Substitutions in a nanobody against a suppressor of cytokine signaling

The target is Suppressor of cytokine signaling 2 from Nematostella vectensis.

Target sequence: MLPSPTVNRAHWDKSTVVGPVLDTLRQSGFYWRGITKEQADIILRSCDMGAFIIRDSSSPNFLFTLSVRTVFGVTNIRIAMDRGRFSLESIDNENSEGPSFKCVVHLIYYYVKNSRHSERHLEDNYLRREPTKYKLYLGRPIYGAVSSLQHLCRRSINKQMRPNGVYALPIPAKLKIYISNYQYPI

Starting nanobody, numbered sequentially along the chain: DVQLQESGGGSVQAGGSLTLSCTASGLIFGNALMGWYRQAPGKERELIATILPNGIPGYKDSVQGRFIITRDNTGDNTKSTVTLQMNRLKPEDTAVYYCNTLELPGQERTWGQGTRVTVSS

Here is the predicted structure of the unmutated complex.
């Protein structure tokens, strides 16, 4: 039977499915728990294009919303959850199947990475024709919380290394475990 | 642990200017996103301006172009001063003004006494 997810944010920490997702989001530093759509607009309006945050969704049927500075101002994209996987709502209407992931930070990194790939064609993308394609550009997150030095180092290591490269490092096992718990450069 | 102190309120005629100041202490405030809020009588407290640790400001539409938020992070002593320069004040700006963070790690925010601004016609 198809699930009818009406999700109440008050139960997030107790869910075996959502709890690990929330833990990873909290570590990211760009999950702005409890801010409103209006507050996100205030924060992002003057930022560079592609600046973004994740916040709780104001819609009762969604857990999270991605707020991002685009050429049109601040755009809010709900993050759909289906069978424990997350995707951006209605971002790829023309091509149907946007990606889904079991981790929201993974989903966001996919789009950040794709945006960097698109930057290799900057001359064409800077033309005033970019809006006609309606492609999402994610550049840099806005970090709200001060990340620990350890987390900043972990992000830096993840930026430099291939997946699973940490296992080959001549460092203590505790540090390998710590780095493995968050494998994103953002 | 976190100490917030708002000052600079007062009475002014429409069209006038006031400068509000917020002094905050503690490591989190020196590197936190800070905001100014206001609460008019009978209304909810609303965020009107933000400032990132790197100095990038944000404004609610109702104050854009009239208010200027700045910060001075002389972080050698873990103190931060956040300033709200309010120009071309209107009677609708009459409120108690508060400063605070927008995100506190796992804790409920504590509000100061605020500073009252009254703008007469």
């Amino acid at each position: 039977m198809l699930p009818s997810p009406t999700v109440n944010r008050a139960h997030w920490d107790k869910s075996t499915v959502v709890g690990p997702v929330l833990d990873t989001l909290r570590q990211s530093g760009f999950y702005w728990r409890g801010i409103t759509k209006e507050q996100a607009d205030i924060i992002l309006r003057s930022c560079d294009m592609g600046a973004f945050i994740i916040r709780d969704s104001s819609s009762p049927n969604f857990l999270f919303t991605l707020s991002v500075r685009t050429v049109f101002g601040v755009t809010n994209i709900r993050i759909a959850m289906d069978r424990g996987r997350f995707s951006l709502e209605s971002i790829d209407n023309e091509n149907s199947e946007g990606p889904s992931f079991k981790c929201v930070v993974h989903l966001i990194y996919y789009y950040v990475k794709n945006s960097r790939h698109s930057e290799r064609h900057l001359e064409d993308n800077y033309l005033r024709r970019e809006p006609t394609k309606y492609k999402l550009y994610l550049g840099r997150p806005i970090y709200g919380a001060v990340s620990s030095l350890q987390h900043l180092c972990r992000r830096s290591i993840n930026k430099q290394m291939r997946p699973n490269g940490v296992y080959a490092l001549p460092i203590p096992a505790k540090l390998k475990i710590y780095i493995s718990n968050y494998q994103y450069p953002i | 642990d976190v100490q917030l102190q708002e000052s600079g309120g007062g009475s002014v005629q429409a069209g006038g200017s006031l400068t509000l100041s917020c002094t905050a202490s503690g490591l989190i405030f020196g590197n936190a996103l800070m905001g100014w809020y206001r609460q008019a009588p009978g209304k909810e407290r609303e965020l009107i301006a933000t400032i990132l640790p790197n100095g990038i400001p944000g404004y609610k539409d109702s104050v854009q172009g009239r208010f200027i938020i700045t910060r001075d992070n002389t972080g050698d002593n873990t103190k931060s001063t956040v300033t709200l320069q309010m120009n071309r004040l209107k009677p609708e700006d009459t409120a108690v003004y508060y400063c605070n963070t927008l995100e506190l790690p796992g804790q409920e925010r504590t509000w100061g006494q605020g500073t009252r601004v009254t703008v007469s016609s």

All structures and outcomes here are predicted by computation, and none has been measured.

The first design makes the substitution Ile56Arg in CDR2 of the starting nanobody, which serves as the template. Predicted affinity falls sharply. Ile56 rests against target Ser46, whereas the arginine variant cannot be placed reliably on the target. A long, charged side chain may be hard to accommodate here.

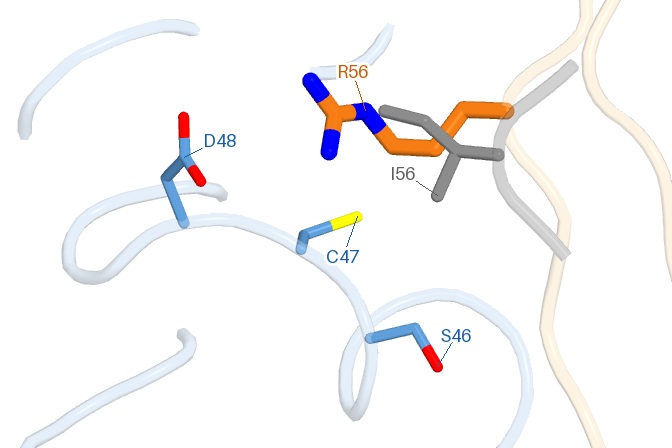
Ile56Arg near target Ser46, Cys47 and Asp48, with the old side chain gray, the new one orange and target residues blue. Only one of the repeated predictions is pictured each time, with dashes for its possible hydrogen bonds; the description keeps to bonds found in a majority of the models.

Gly58Ala, also in CDR2, comes out far behind in the prediction. Gly58 only grazes target Ile42, and with alanine no convincing complex emerges. In this template, the added methyl group may crowd the interface or restrict the backbone.

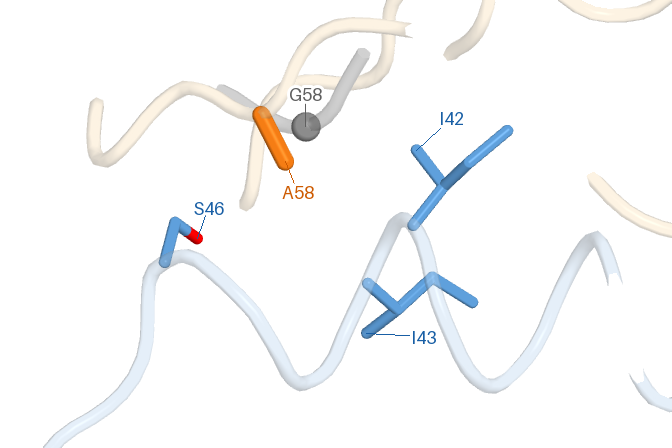
Gly58Ala with target Ile42, Ile43 and Ser46.

With Gly106Thr in CDR3, predicted affinity rises greatly. Neither residue holds a steady contact with the target, but the nanobody shifts. Its Leu33 gains target Ile35 and Gln39 while leaving Trp32, and its Leu47 gains target Glu38. Binder Leu52 and Lys60 lose their packing against target Ile142 and Ile42, respectively. The benefit seems indirect, perhaps because threonine limits the shapes the loop can adopt. This design becomes the template.

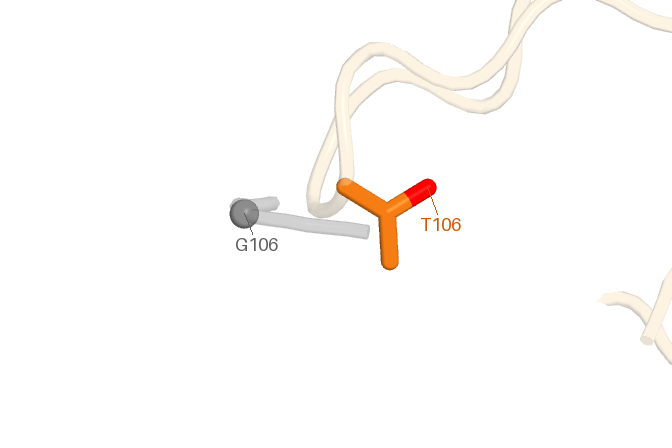
Gly106Thr, with no target residue near enough to draw.

Leu33Ser in CDR1 together with Ile56Tyr is expected to give a much weaker binder. In the template, Leu33 lies against target Ile35, Gln39 and Ile43, while binder Ile56 hardly reaches target Ser46. The variant has no dependable binding geometry. Small, polar serine would cover the target's isoleucines poorly, although the tyrosine may also contribute.

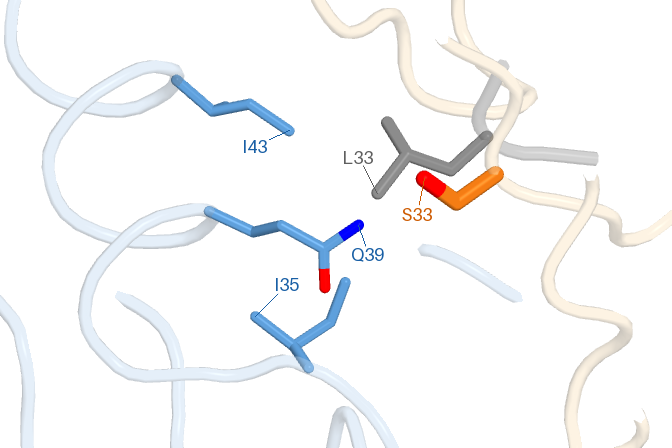
Leu33Ser facing target Ile35, Gln39 and Ile43.

Predicted affinity is far lower with Gly58Trp. The glycine sits just within reach of target Ile42 and Ser46, and tryptophan leaves the nanobody's placement uncertain. Its large ring probably lacks room against the target helix.

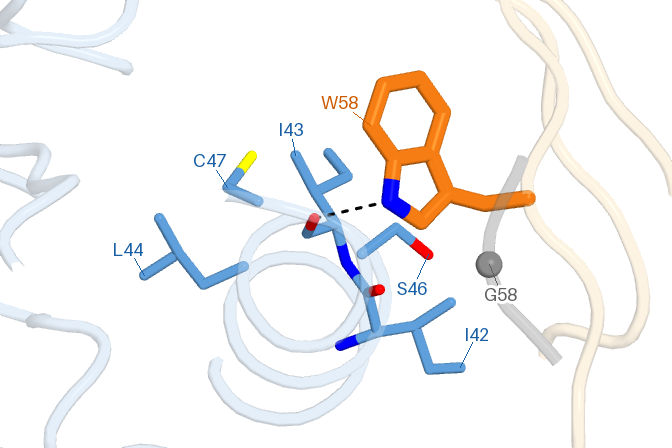
Gly58Trp beside target Ile42, Ile43 and Ser46.

Leu102Phe in CDR3 comes out behind in the prediction. Both side chains meet target Gly34 and Ile35, but binder Leu33 loses target Gln39, and binder Thr50 loses target Ile42. The rigid ring appears to keep its own contacts at the expense of packing elsewhere.

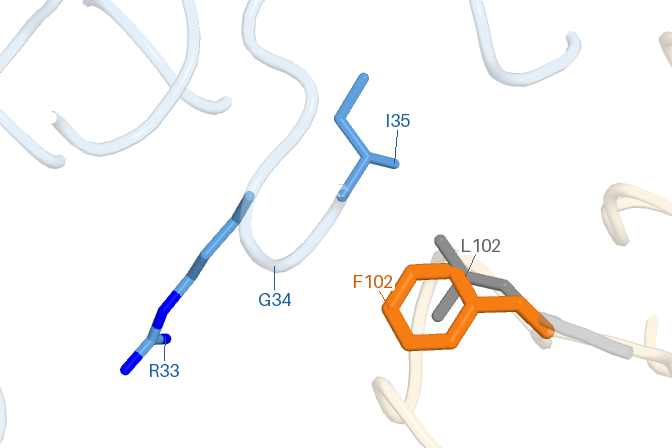
Leu102Phe with target Arg33, Gly34 and Ile35.

Gln107Gly, further along CDR3, increases predicted affinity. Glutamine lies against target Arg33 and hydrogen bonds to the backbone of Gly34, whereas glycine merely brushes Arg33. However, binder Leu33 regains target Trp32, suggesting that removing the side chain lets the hydrophobic surfaces settle together. The template now carries Gly106Thr and Gln107Gly.

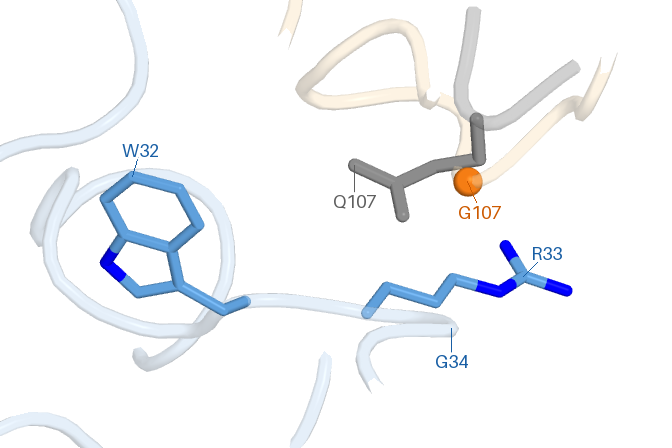
Gln107Gly near target Trp32, Arg33 and Gly34.

When Asn31Ile and Leu33Lys are combined in CDR1, predicted affinity decreases steeply. Asn31 had touched target Ala145 and Val146, hydrogen bonding to the latter's backbone, and binder Leu33 had covered target Trp32, Ile35 and Ile43. No reliable complex is predicted for the variant. Burying lysine's charge in that patch is probably costly, and isoleucine cannot form a side-chain hydrogen bond, but the two effects cannot be separated.

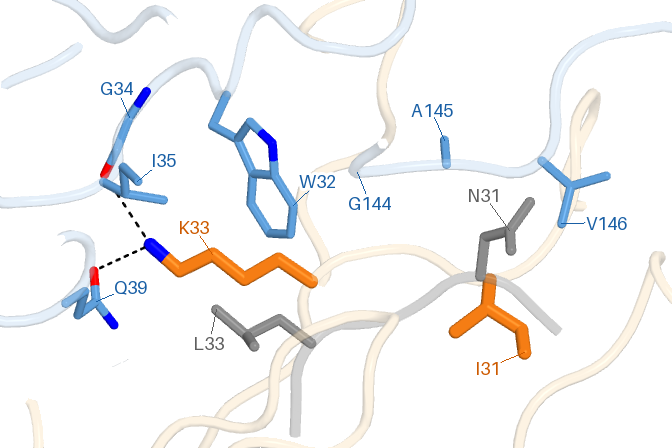
Asn31Ile and Leu33Lys with target residues including Trp32, Ile35, Ala145 and Val146.

Leu52His in CDR2 with Pro105Asp in CDR3 leaves predicted affinity about the same. Histidine keeps leucine's contact with target Trp32 but exchanges Ile43 for a hydrogen bond to the backbone of Tyr143. Proline had skimmed target Arg33 and Ala145, and aspartate makes a backbone hydrogen bond to Arg33. Binder Leu104 also loses target Trp32, so polar gains may simply offset lost packing. Neither substitution is kept.

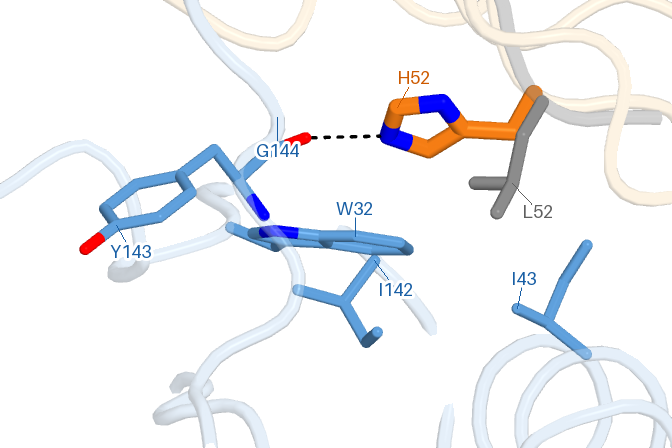
Leu52His among target Trp32, Ile43 and Tyr143.

A design with Thr50Met and Pro57Tyr in CDR2 comes out roughly level in the prediction. Threonine contacts target Ile42 and Ile43, whereas methionine contacts Gln39 and Ile43, and binder Leu33 loses its own hold on Ile43. Binder position 57 retains its backbone hydrogen bond to target Ser46, which needs no particular side chain. Packing seems redistributed without net gain, and the template is unchanged.

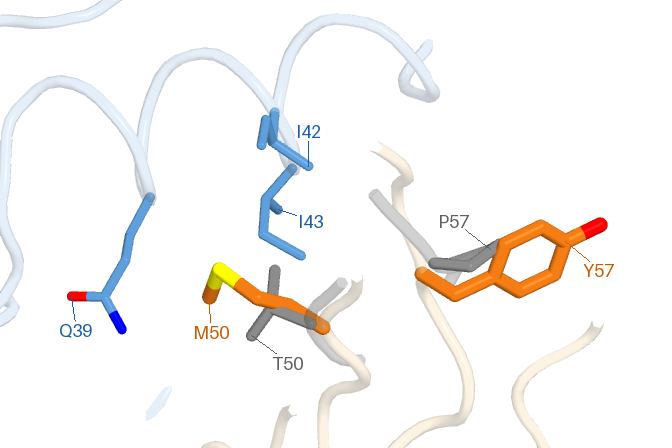
Thr50Met and Pro57Tyr with target Gln39, Ile42 and Ile43.

Pairing Leu102Phe with Leu104Met lowers predicted affinity. Position 102 still meets target Gly34 and Ile35, and position 104 still meets target Trp32 and Gly144. Yet binder Leu33 loses target Trp32 and Ile35, and binder Arg109 loses its hydrogen bond to the target Gly34 backbone. This echoes the disturbance seen with Leu102Phe alone, while methionine's share is unknown.

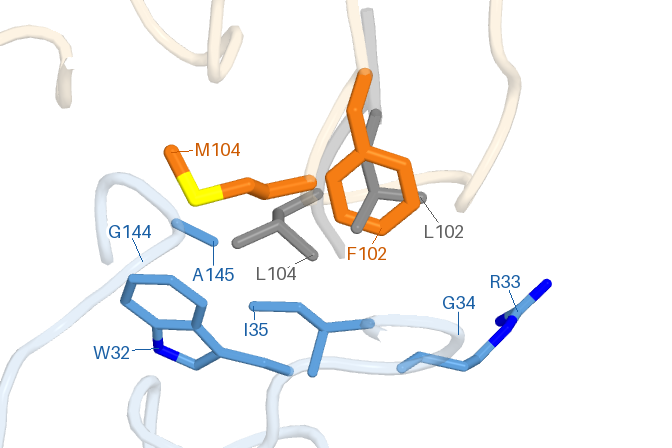
Leu102Phe and Leu104Met near target Trp32, Gly34, Ile35 and Gly144.

Gly58Ala with Arg109His in CDR3 is expected to make a stronger binder. Where glycine scarcely reached target Ile42 and Ser46, alanine fits against Ile42 and Ile43. Histidine preserves arginine's hydrogen bond to the target Gly34 backbone but drops the one to Gln39. Binder Leu47 and Thr106 gain backbone hydrogen bonds to target Glu38 and Arg33, respectively, while binder Asn31, Thr50 and Pro57 lose their respective contacts with target Ala145, Ile42 and Ser46.

Gly58Ala alone came out far behind in the prediction for the starting nanobody, so its effect appears to depend on context. The earlier shift may have made room for the methyl group, or histidine may supply the benefit. Both substitutions enter the template.

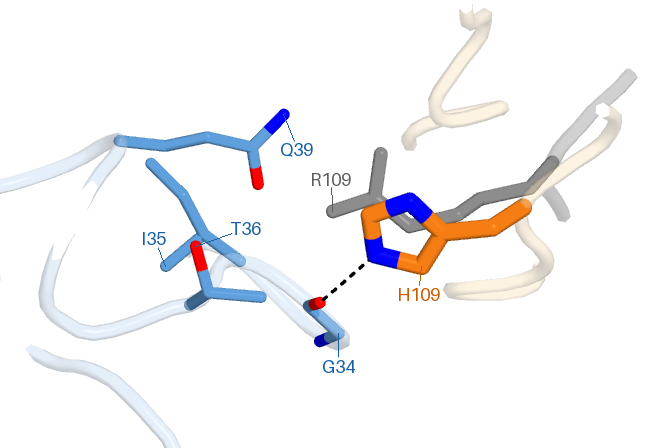
Arg109His beside target Gly34, Ile35, Thr36 and Gln39.

With Leu52Phe and Ala58Ser, predicted affinity falls a long way. Phenylalanine keeps target Trp32 and Ile43 and adds Ile142. Serine keeps target Ile42, loses Ile43 and hydrogen bonds to Ser46. Meanwhile, binder Leu33 parts from target Trp32, Ile35 and Gln39. These losses plausibly outweigh the new contacts, though either substitution could be responsible.

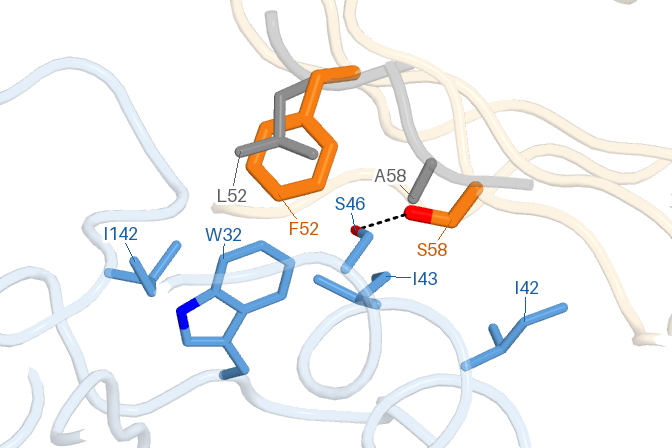
Leu52Phe and Ala58Ser with target Trp32, Ile42, Ile43, Ser46 and Ile142.

The combination of Ala58Pro and His109Leu has far lower predicted affinity. Alanine had fitted against target Ile42 and Ile43, and histidine had bonded to the target Gly34 backbone, but the variant finds no well-defined position. Proline may distort CDR2, and leucine's side chain cannot replace the hydrogen bond.

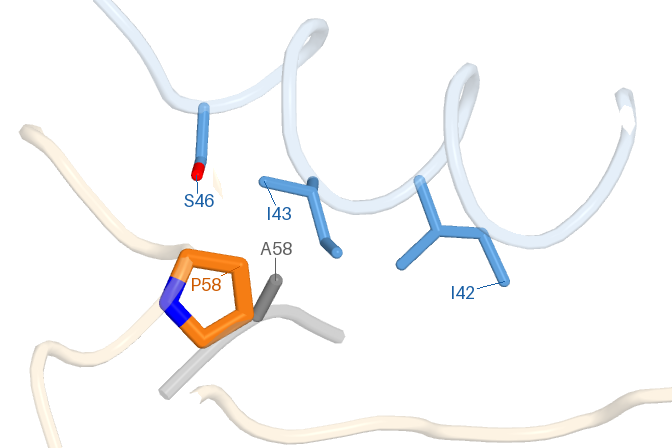
Ala58Pro near target Ile42, Ile43 and Ser46.

Leu52Trp on its own is expected to give a much weaker binder. Tryptophan retains leucine's contacts with target Trp32 and Ile43 and reaches Ile142, but binder Leu33 loses target Trp32 and Ile35. The resemblance to the design containing Leu52Phe suggests that a large ring here displaces Leu33 from the patch they share. The template stands.

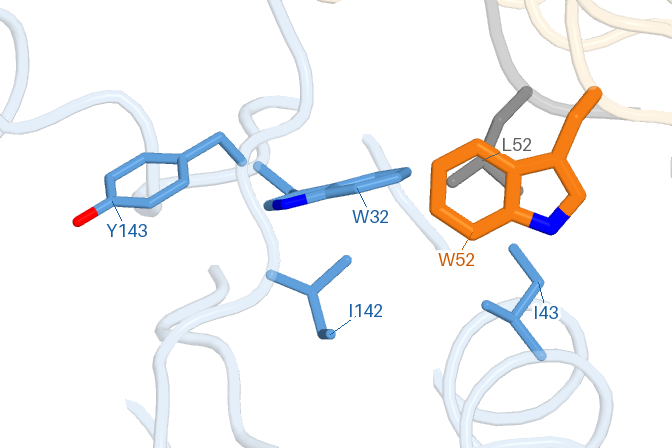
Leu52Trp among target Trp32, Ile43, Ile142 and Tyr143.

The best design therefore carries Gly58Ala, Gly106Thr, Gln107Gly and Arg109His. Its predicted affinity is far higher than that of the starting nanobody, and its interface is modelled with confidence.

Final sequence: DVQLQESGGGSVQAGGSLTLSCTASGLIFGNALMGWYRQAPGKERELIATILPNGIPAYKDSVQGRFIITRDNTGDNTKSTVTLQMNRLKPEDTAVYYCNTLELPTGEHTWGQGTRVTVSS

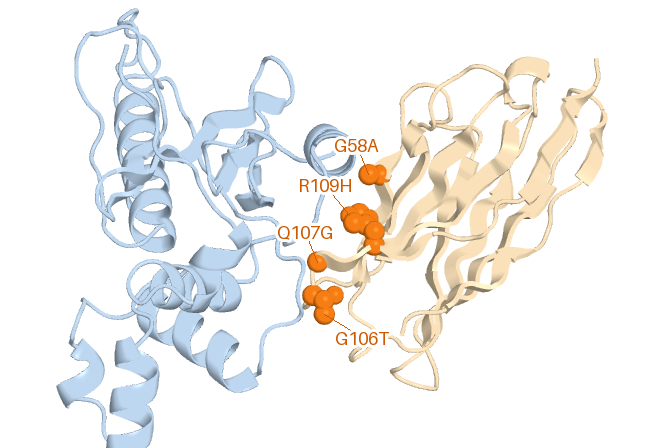
The final complex, with the target pale blue, the binder pale orange and side chains that differ from the start as orange spheres.

Against this target, the predictions favor moderately sized aliphatic side chains over the hydrophobic surface formed by Trp32, Ile35, Ile42 and Ile43. Binder Leu33 is central, touching target Trp32, Ile35, Gln39 and Ile43. The binder's leucines at 47, 52, 102 and 104 extend the packing together with Thr50, and position 58 is best kept small, with alanine favored in the later template alongside His109. In CDR3, the favored combination is threonine at 106, glycine at 107 and histidine at 109, with hydrogen bonds from 106 and 109 to the target loop at Arg33 and Gly34.

The predictions disfavor large aromatic rings at binder positions 52, 58 and 102, and arginine at 56. Serine or lysine at 33, serine or proline at 58 and leucine at 109 also warrant caution, although each appears only in a pair. Above all, they favor preserving the packing of Leu33 over adding contacts around it.